The target is the diversity-generating retroelement protein Avd from Planctomycetota.

Target sequence: MMAEELKVIADFYDFMLWMIKHTEKFPRHHRYSLGLAIENRLQSILGLLLRAKYTRDKAPILSEANMELEALRFQIRLAKDLKVLPVKSHGHAAGLMQSIGSQIGGWAKRKA

Starting nanobody, numbered sequentially along the chain: EVQLVESGGGLVQAGGSLRLSCVASGITLSDTLLAWYRQPPGNERDWVATILKGQTTHADSVKGRFTVSRDNAKNTLYLQMNSLEPEDTATYYCWDDENYIWGQGTLVTVSS

All structures and binding outcomes described here come from computation rather than measurement.

The variant L33F/T50H/T57I/D97P is strongly disfavored by the calculation relative to the starting nanobody, its parent. In the parent, L33 of CDR1 lies against target W18 and H92. In CDR2, T50 hydrogen-bonds to target H92 and T57 rests on target G95 and L96, while D97 of CDR3 hydrogen-bonds to target W18, H22 and S89. Proline cannot supply these side-chain bonds, but the variant has no reliable pose, and no single edit can be blamed.

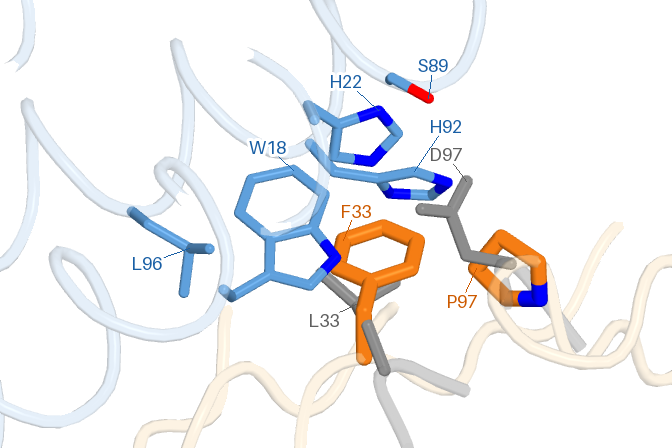
D97P and L33F overlaid on the parent's pose near target W18, H22, S89 and H92, with old side chains gray, new ones orange and target residues blue. Only one of the repeated predictions is pictured each time, with dashes for its possible hydrogen bonds; only those that persist from model to model count as bonds in the text.

K53G is predicted to be beneficial, and this variant becomes the parent. The CDR2 lysine lies against target D14, which the glycine only grazes. Elsewhere, target K21 gains a hydrogen bond from the backbone of binder D31 and a salt bridge with binder E98. Glycine may allow the loops to settle differently, so that the benefit arises away from the edit.

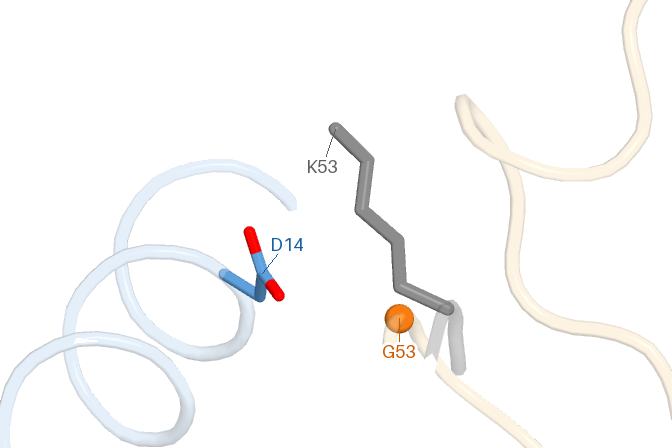
K53G beside target D14.

With L52F, predicted affinity is much lower. The parent's CDR2 leucine fits among target D14, W18 and L96, whereas the variant cannot be placed with confidence. Both side chains are hydrophobic, which suggests that the rigid ring has the wrong size or shape for this space.

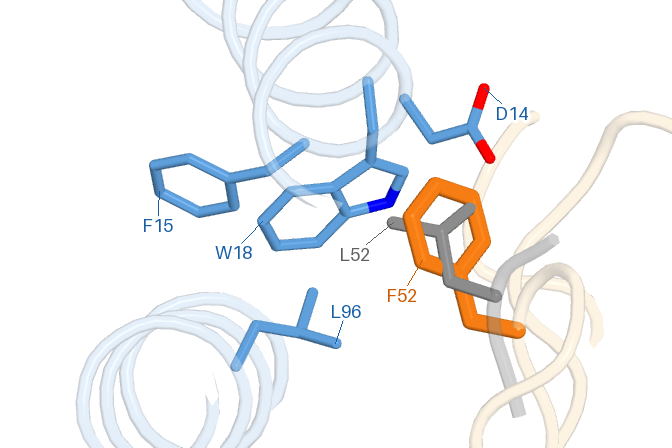
L52F among target D14, F15, W18 and L96.

L33F/T50I/L52M/T57D is predicted to be highly damaging, and no dependable complex emerges. Isoleucine lacks the hydroxyl that binder T50 offers target H92, and D57 would bring a charge near target G95 and L96. The binder leucines that meet target W18 change as well, so the possible causes cannot be separated.

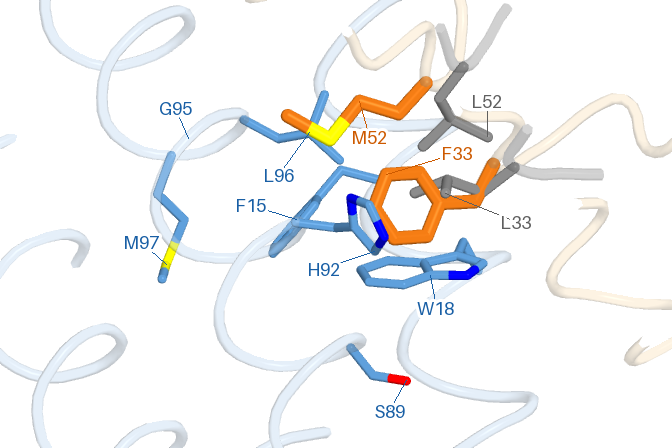
L52M and L33F overlaid on the parent's pose near target F15, W18, H92 and L96.

The single edit L33N is heavily disfavored by the calculation. Leucine covers the rings of target W18 and H92, and with asparagine the binding mode becomes uncertain. Since the two side chains are broadly similar in shape, the likely requirement here is a nonpolar surface.

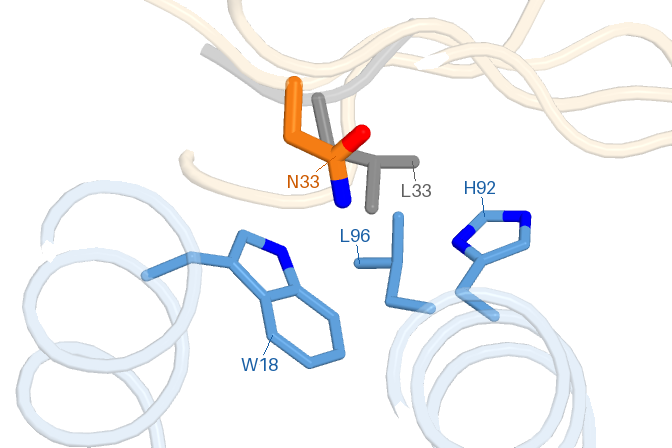
L33N next to target W18, H92 and L96.

For L33Y/G54D/W95Y/Y100N, predicted affinity falls far below the parent's. The edits alter L33 beside target W18 and H92, along with the CDR3 aromatics W95, against target K88, and Y100, against target H22 and P86. D54 would also place an acid near target D11 and D14. Repulsion and disturbed packing are both plausible, although there is no trustworthy pose in which to check them.

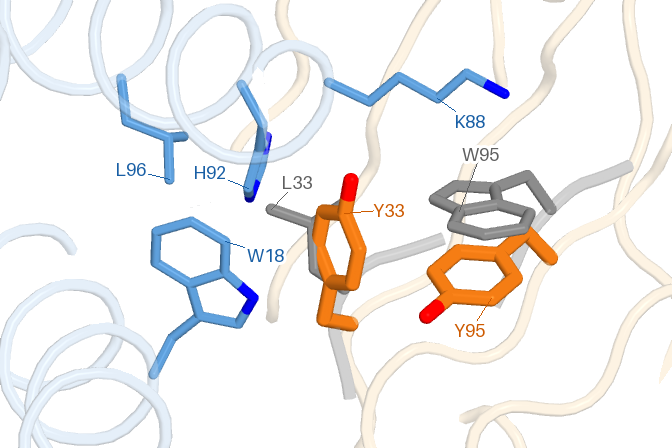
L33Y and W95Y with target W18, K88, H92 and L96.

G53Y/D97Y is predicted to be severely deleterious. It replaces the glycine favored near target D14 and the aspartate bonded to target W18, H22 and S89. Either site may lack room for tyrosine, but the variant's placement is too uncertain to tell.

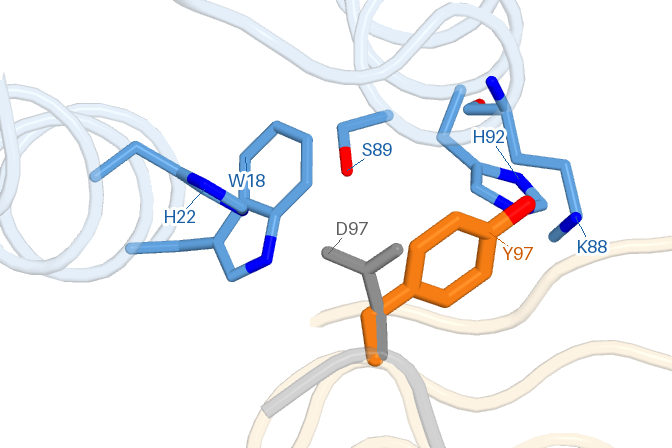
D97Y overlaid on the parent's pose near target W18, H22 and S89.

A35V/G54T/W95D/Y100F is disfavored by a wide margin. Some new contacts look attractive: V35 meets target H92 more fully than alanine, T54 hydrogen-bonds to target D11, and D95 trades packing against target K88 for a salt bridge. However, F100 loses the tyrosine's hold on target H22 and P86, and binder framework residue Y37 loses both its packing against target K88 and H92 and its hydrogen bond to the latter. These losses apparently outweigh the gains.

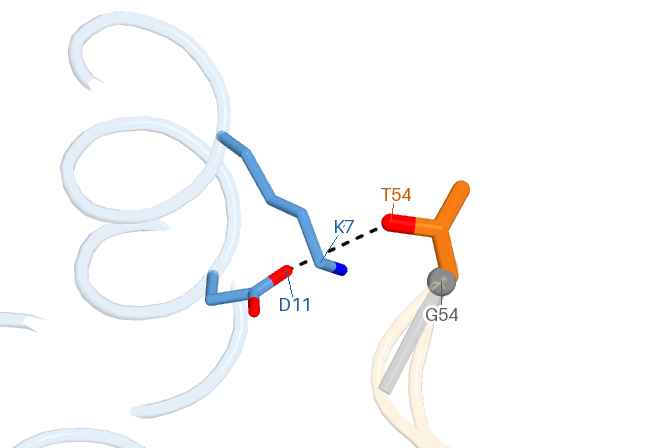
G54T near target K7 and D11.

G54Q is predicted to be neutral, so the parent is retained. Like glycine, glutamine at this CDR2 position only brushes target K7, D11 and D14, suggesting an edge with room to spare. Binder D97 gains packing with target S89 and binder Y100 a hydrogen bond to target H22, without evident benefit.

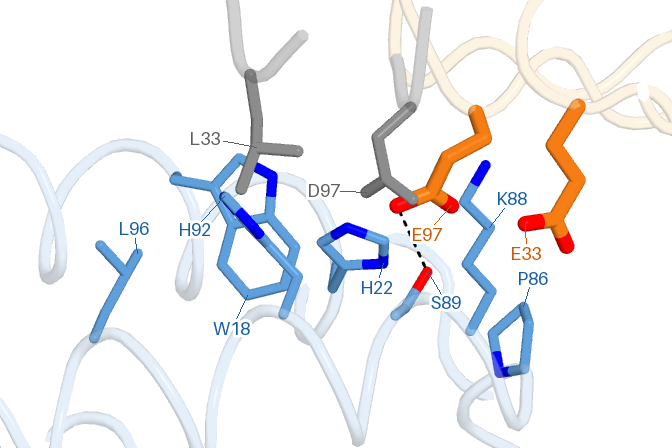
D97E and L33E near target W18, H22, S89 and H92.



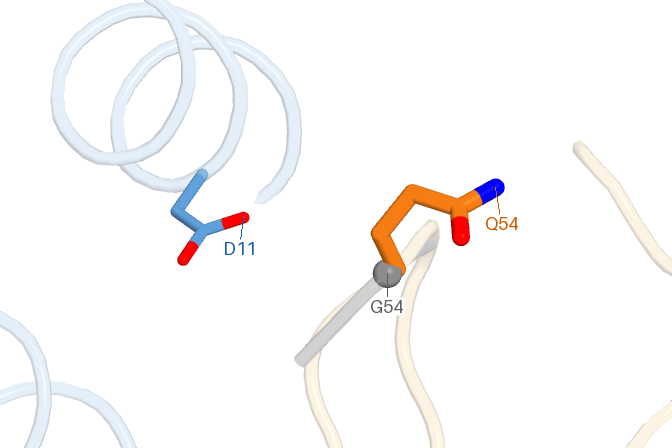
G54Q beside target D11.

L52M/W95Y gives a much lower predicted affinity. M52 retains the leucine's contacts with target D14, W18 and L96 and also reaches target F15. Y95 still lies against target K88, and binder Y100 gains a hydrogen bond to target H22. The contacts do not explain the loss.

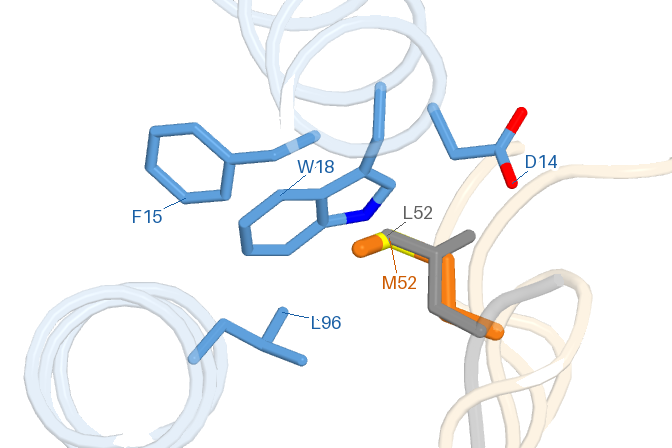
L52M among target D14, F15, W18 and L96.

T57V/E98D is favored by the calculation, and both edits are carried forward. Where T57 only skims target G95, L96 and S99 in the parent, valine sits against G95 and L96, a nonpolar patch that should suit a methyl better than a hydroxyl. In CDR3, the shorter D98 keeps the salt bridge to target K21 and adds a backbone hydrogen bond with target K25. Either edit, or both, may be responsible.

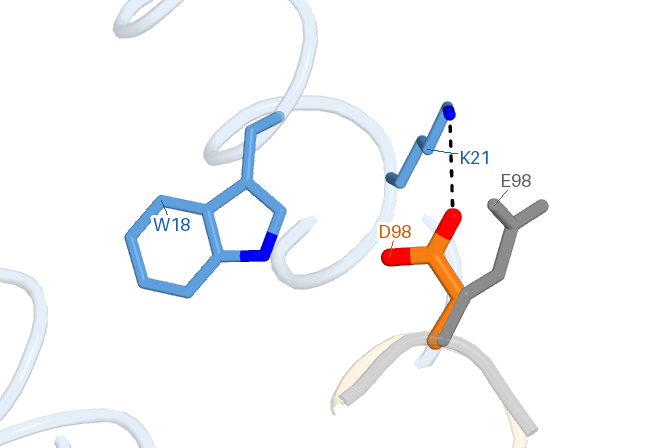
E98D with target W18 and K21.

L33F/G53S is predicted to be very damaging and yields no credible pose. Every variant containing F33 has fared badly, consistent with crowding at target W18 and H92. That edit is never tested alone, however, and here serine may also undo the advantage of glycine near target D14.

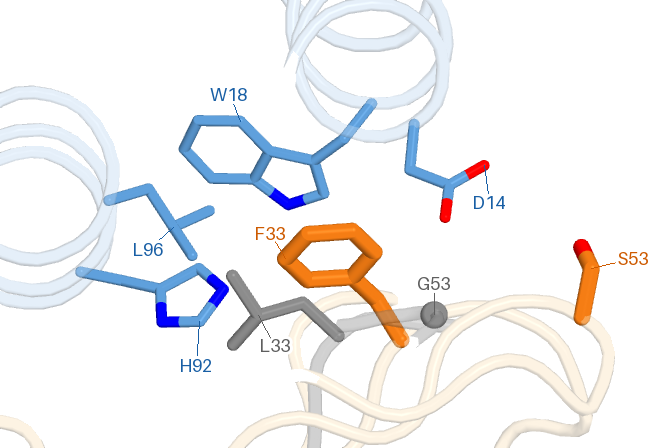
L33F and G53S near target D14, W18, H92 and L96.

With T28S/D31G/Q55A/H58Y, predicted affinity is higher, and the variant takes over as parent. Binder positions 28 and 58 make no lasting target contact before or after. G31 preserves the backbone hydrogen bond to target K21, which needs no binder side chain, while A55 stays against target D11 but gives up the glutamine's contact with target L96. Nothing in these contacts clearly accounts for the gain.

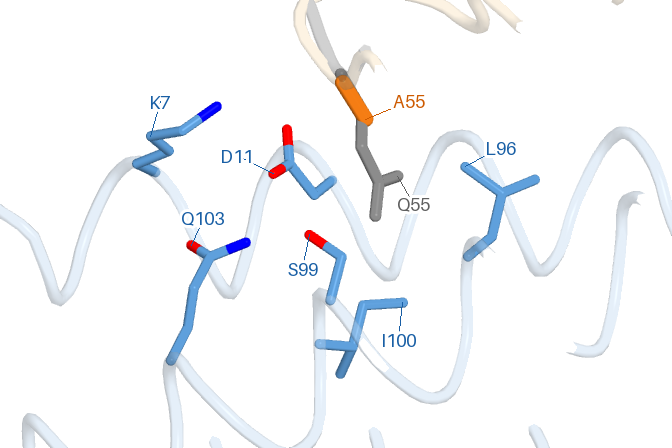
Q55A near target K7, D11, L96 and S99.

A35W/W95D/D98E/Y100N is predicted to be strongly deleterious. Target K88 gains packing from W35, a salt bridge from D95 and a hydrogen bond from N100. In exchange, binder position 98 loses its bond with target K25, position 100 leaves target H22 and P86, and Y37 again parts from target K88 and H92. Both variants that show this loss at Y37 enlarge A35, carry W95D and replace Y100, so any of these changes could be the cause.

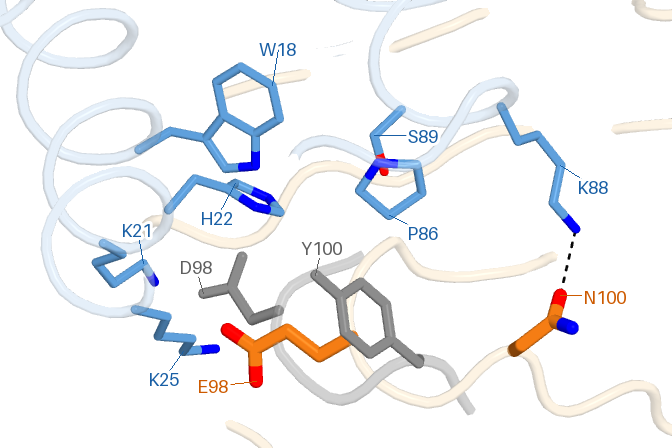
Y100N and D98E with target K21, H22, K25, P86 and K88.

G54D/D97F is sharply disfavored, and its binding mode is unresolved. Phenylalanine cannot reproduce the hydrogen bonds from D97 to target W18, H22 and S89. In this parent G54 makes a backbone hydrogen bond with target K7, which aspartate might disturb while adding charge near target D11.

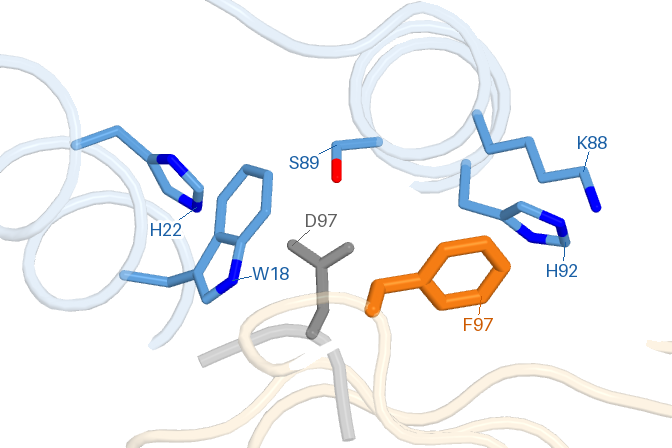
D97F among target W18, H22, K88, S89 and H92.

A35L/A55P lowers predicted affinity greatly, leaving no well-defined complex. The parent's A35 sits just within reach of target H92, and A55 rests against target D11. Leucine may overfill the former site, or proline may distort CDR2 at the latter.

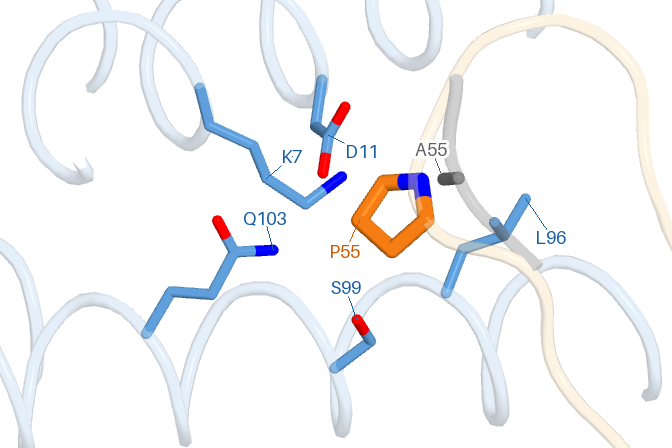
A55P overlaid on the parent's pose near target K7, D11 and L96.

L52I is predicted to be deleterious, though less so than L52F. Isoleucine meets target D14, W18 and L96 just as leucine does, so the contacts alone offer no explanation. Branching closer to the backbone may make the fit less exact.

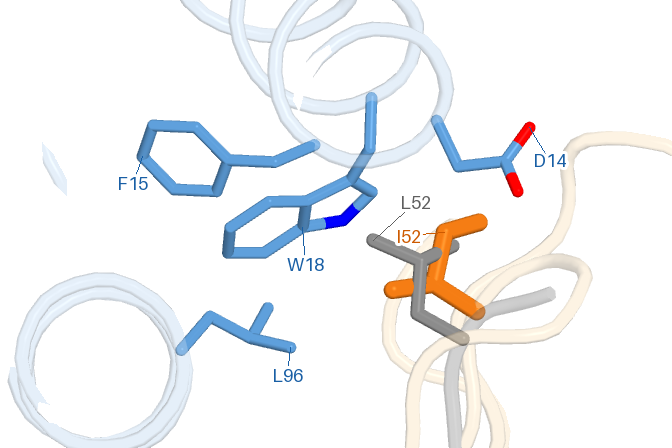
L52I with target D14, F15, W18 and L96.

For L52P, predicted affinity is far lower, and the nanobody finds no convincing position on the target. Proline probably cannot span target D14, W18 and L96 as leucine does, and it also constrains the CDR2 backbone.

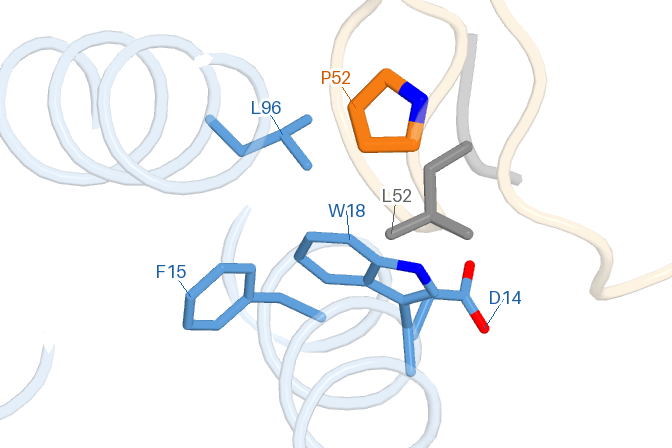
L52P near target D14, F15, W18 and L96.

The best design overall carries T28S/D31G/K53G/Q55A/T57V/H58Y/E98D, and its predicted affinity is far higher than that of the starting nanobody.

Final sequence: EVQLVESGGGLVQAGGSLRLSCVASGISLSGTLLAWYRQPPGNERDWVATILGGATVYADSVKGRFTVSRDNAKNTLYLQMNSLEPEDTATYYCWDDDNYIWGQGTLVTVSS

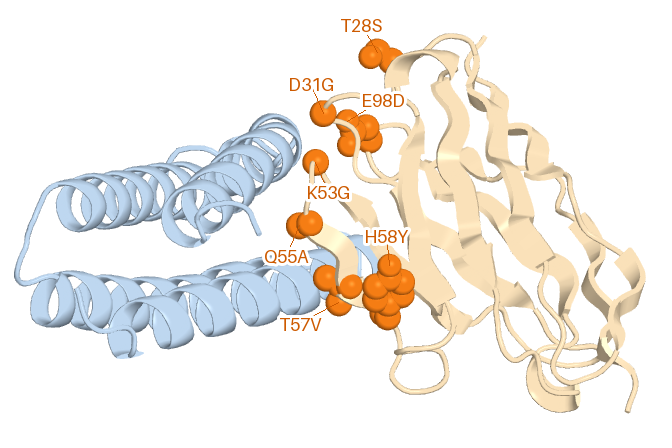
The final complex, with the target pale blue, the binder pale orange and side chains that differ from the start as orange spheres.

The predictions favor a binder that fits closely around target W18 and H92. In the confidently modelled final interface, binder L33 covers both rings and L52 lies among target D14, W18 and L96, with leucine preferred over every replacement tested alone. Binder Y37 and T50 offer hydrogen bonds to target H92, and the short carboxylate of D97 engages target W18, H22 and S89. Every variant replacing D97 is strongly disfavored, although each carries other edits. These include L33E/D97E, made on the K53G parent, which has no reliable pose, perhaps because it puts a charge against the target rings or lengthens the acid too far. Binder aromatics border this core, with W95 and framework W102 against target K88, and Y100 against target H22 and P86.

The favored edits lie around this core: glycine at binder position 53 and, as parts of combinations, small residues at 31 and 55, a nonpolar valine at 57, and aspartate at 98 facing target K21. The calculations argue against polar or aromatic residues at binder position 33, a change of shape at 52, and combinations that enlarge A35, introduce proline or give up aromatic packing for new polar contacts with target K88.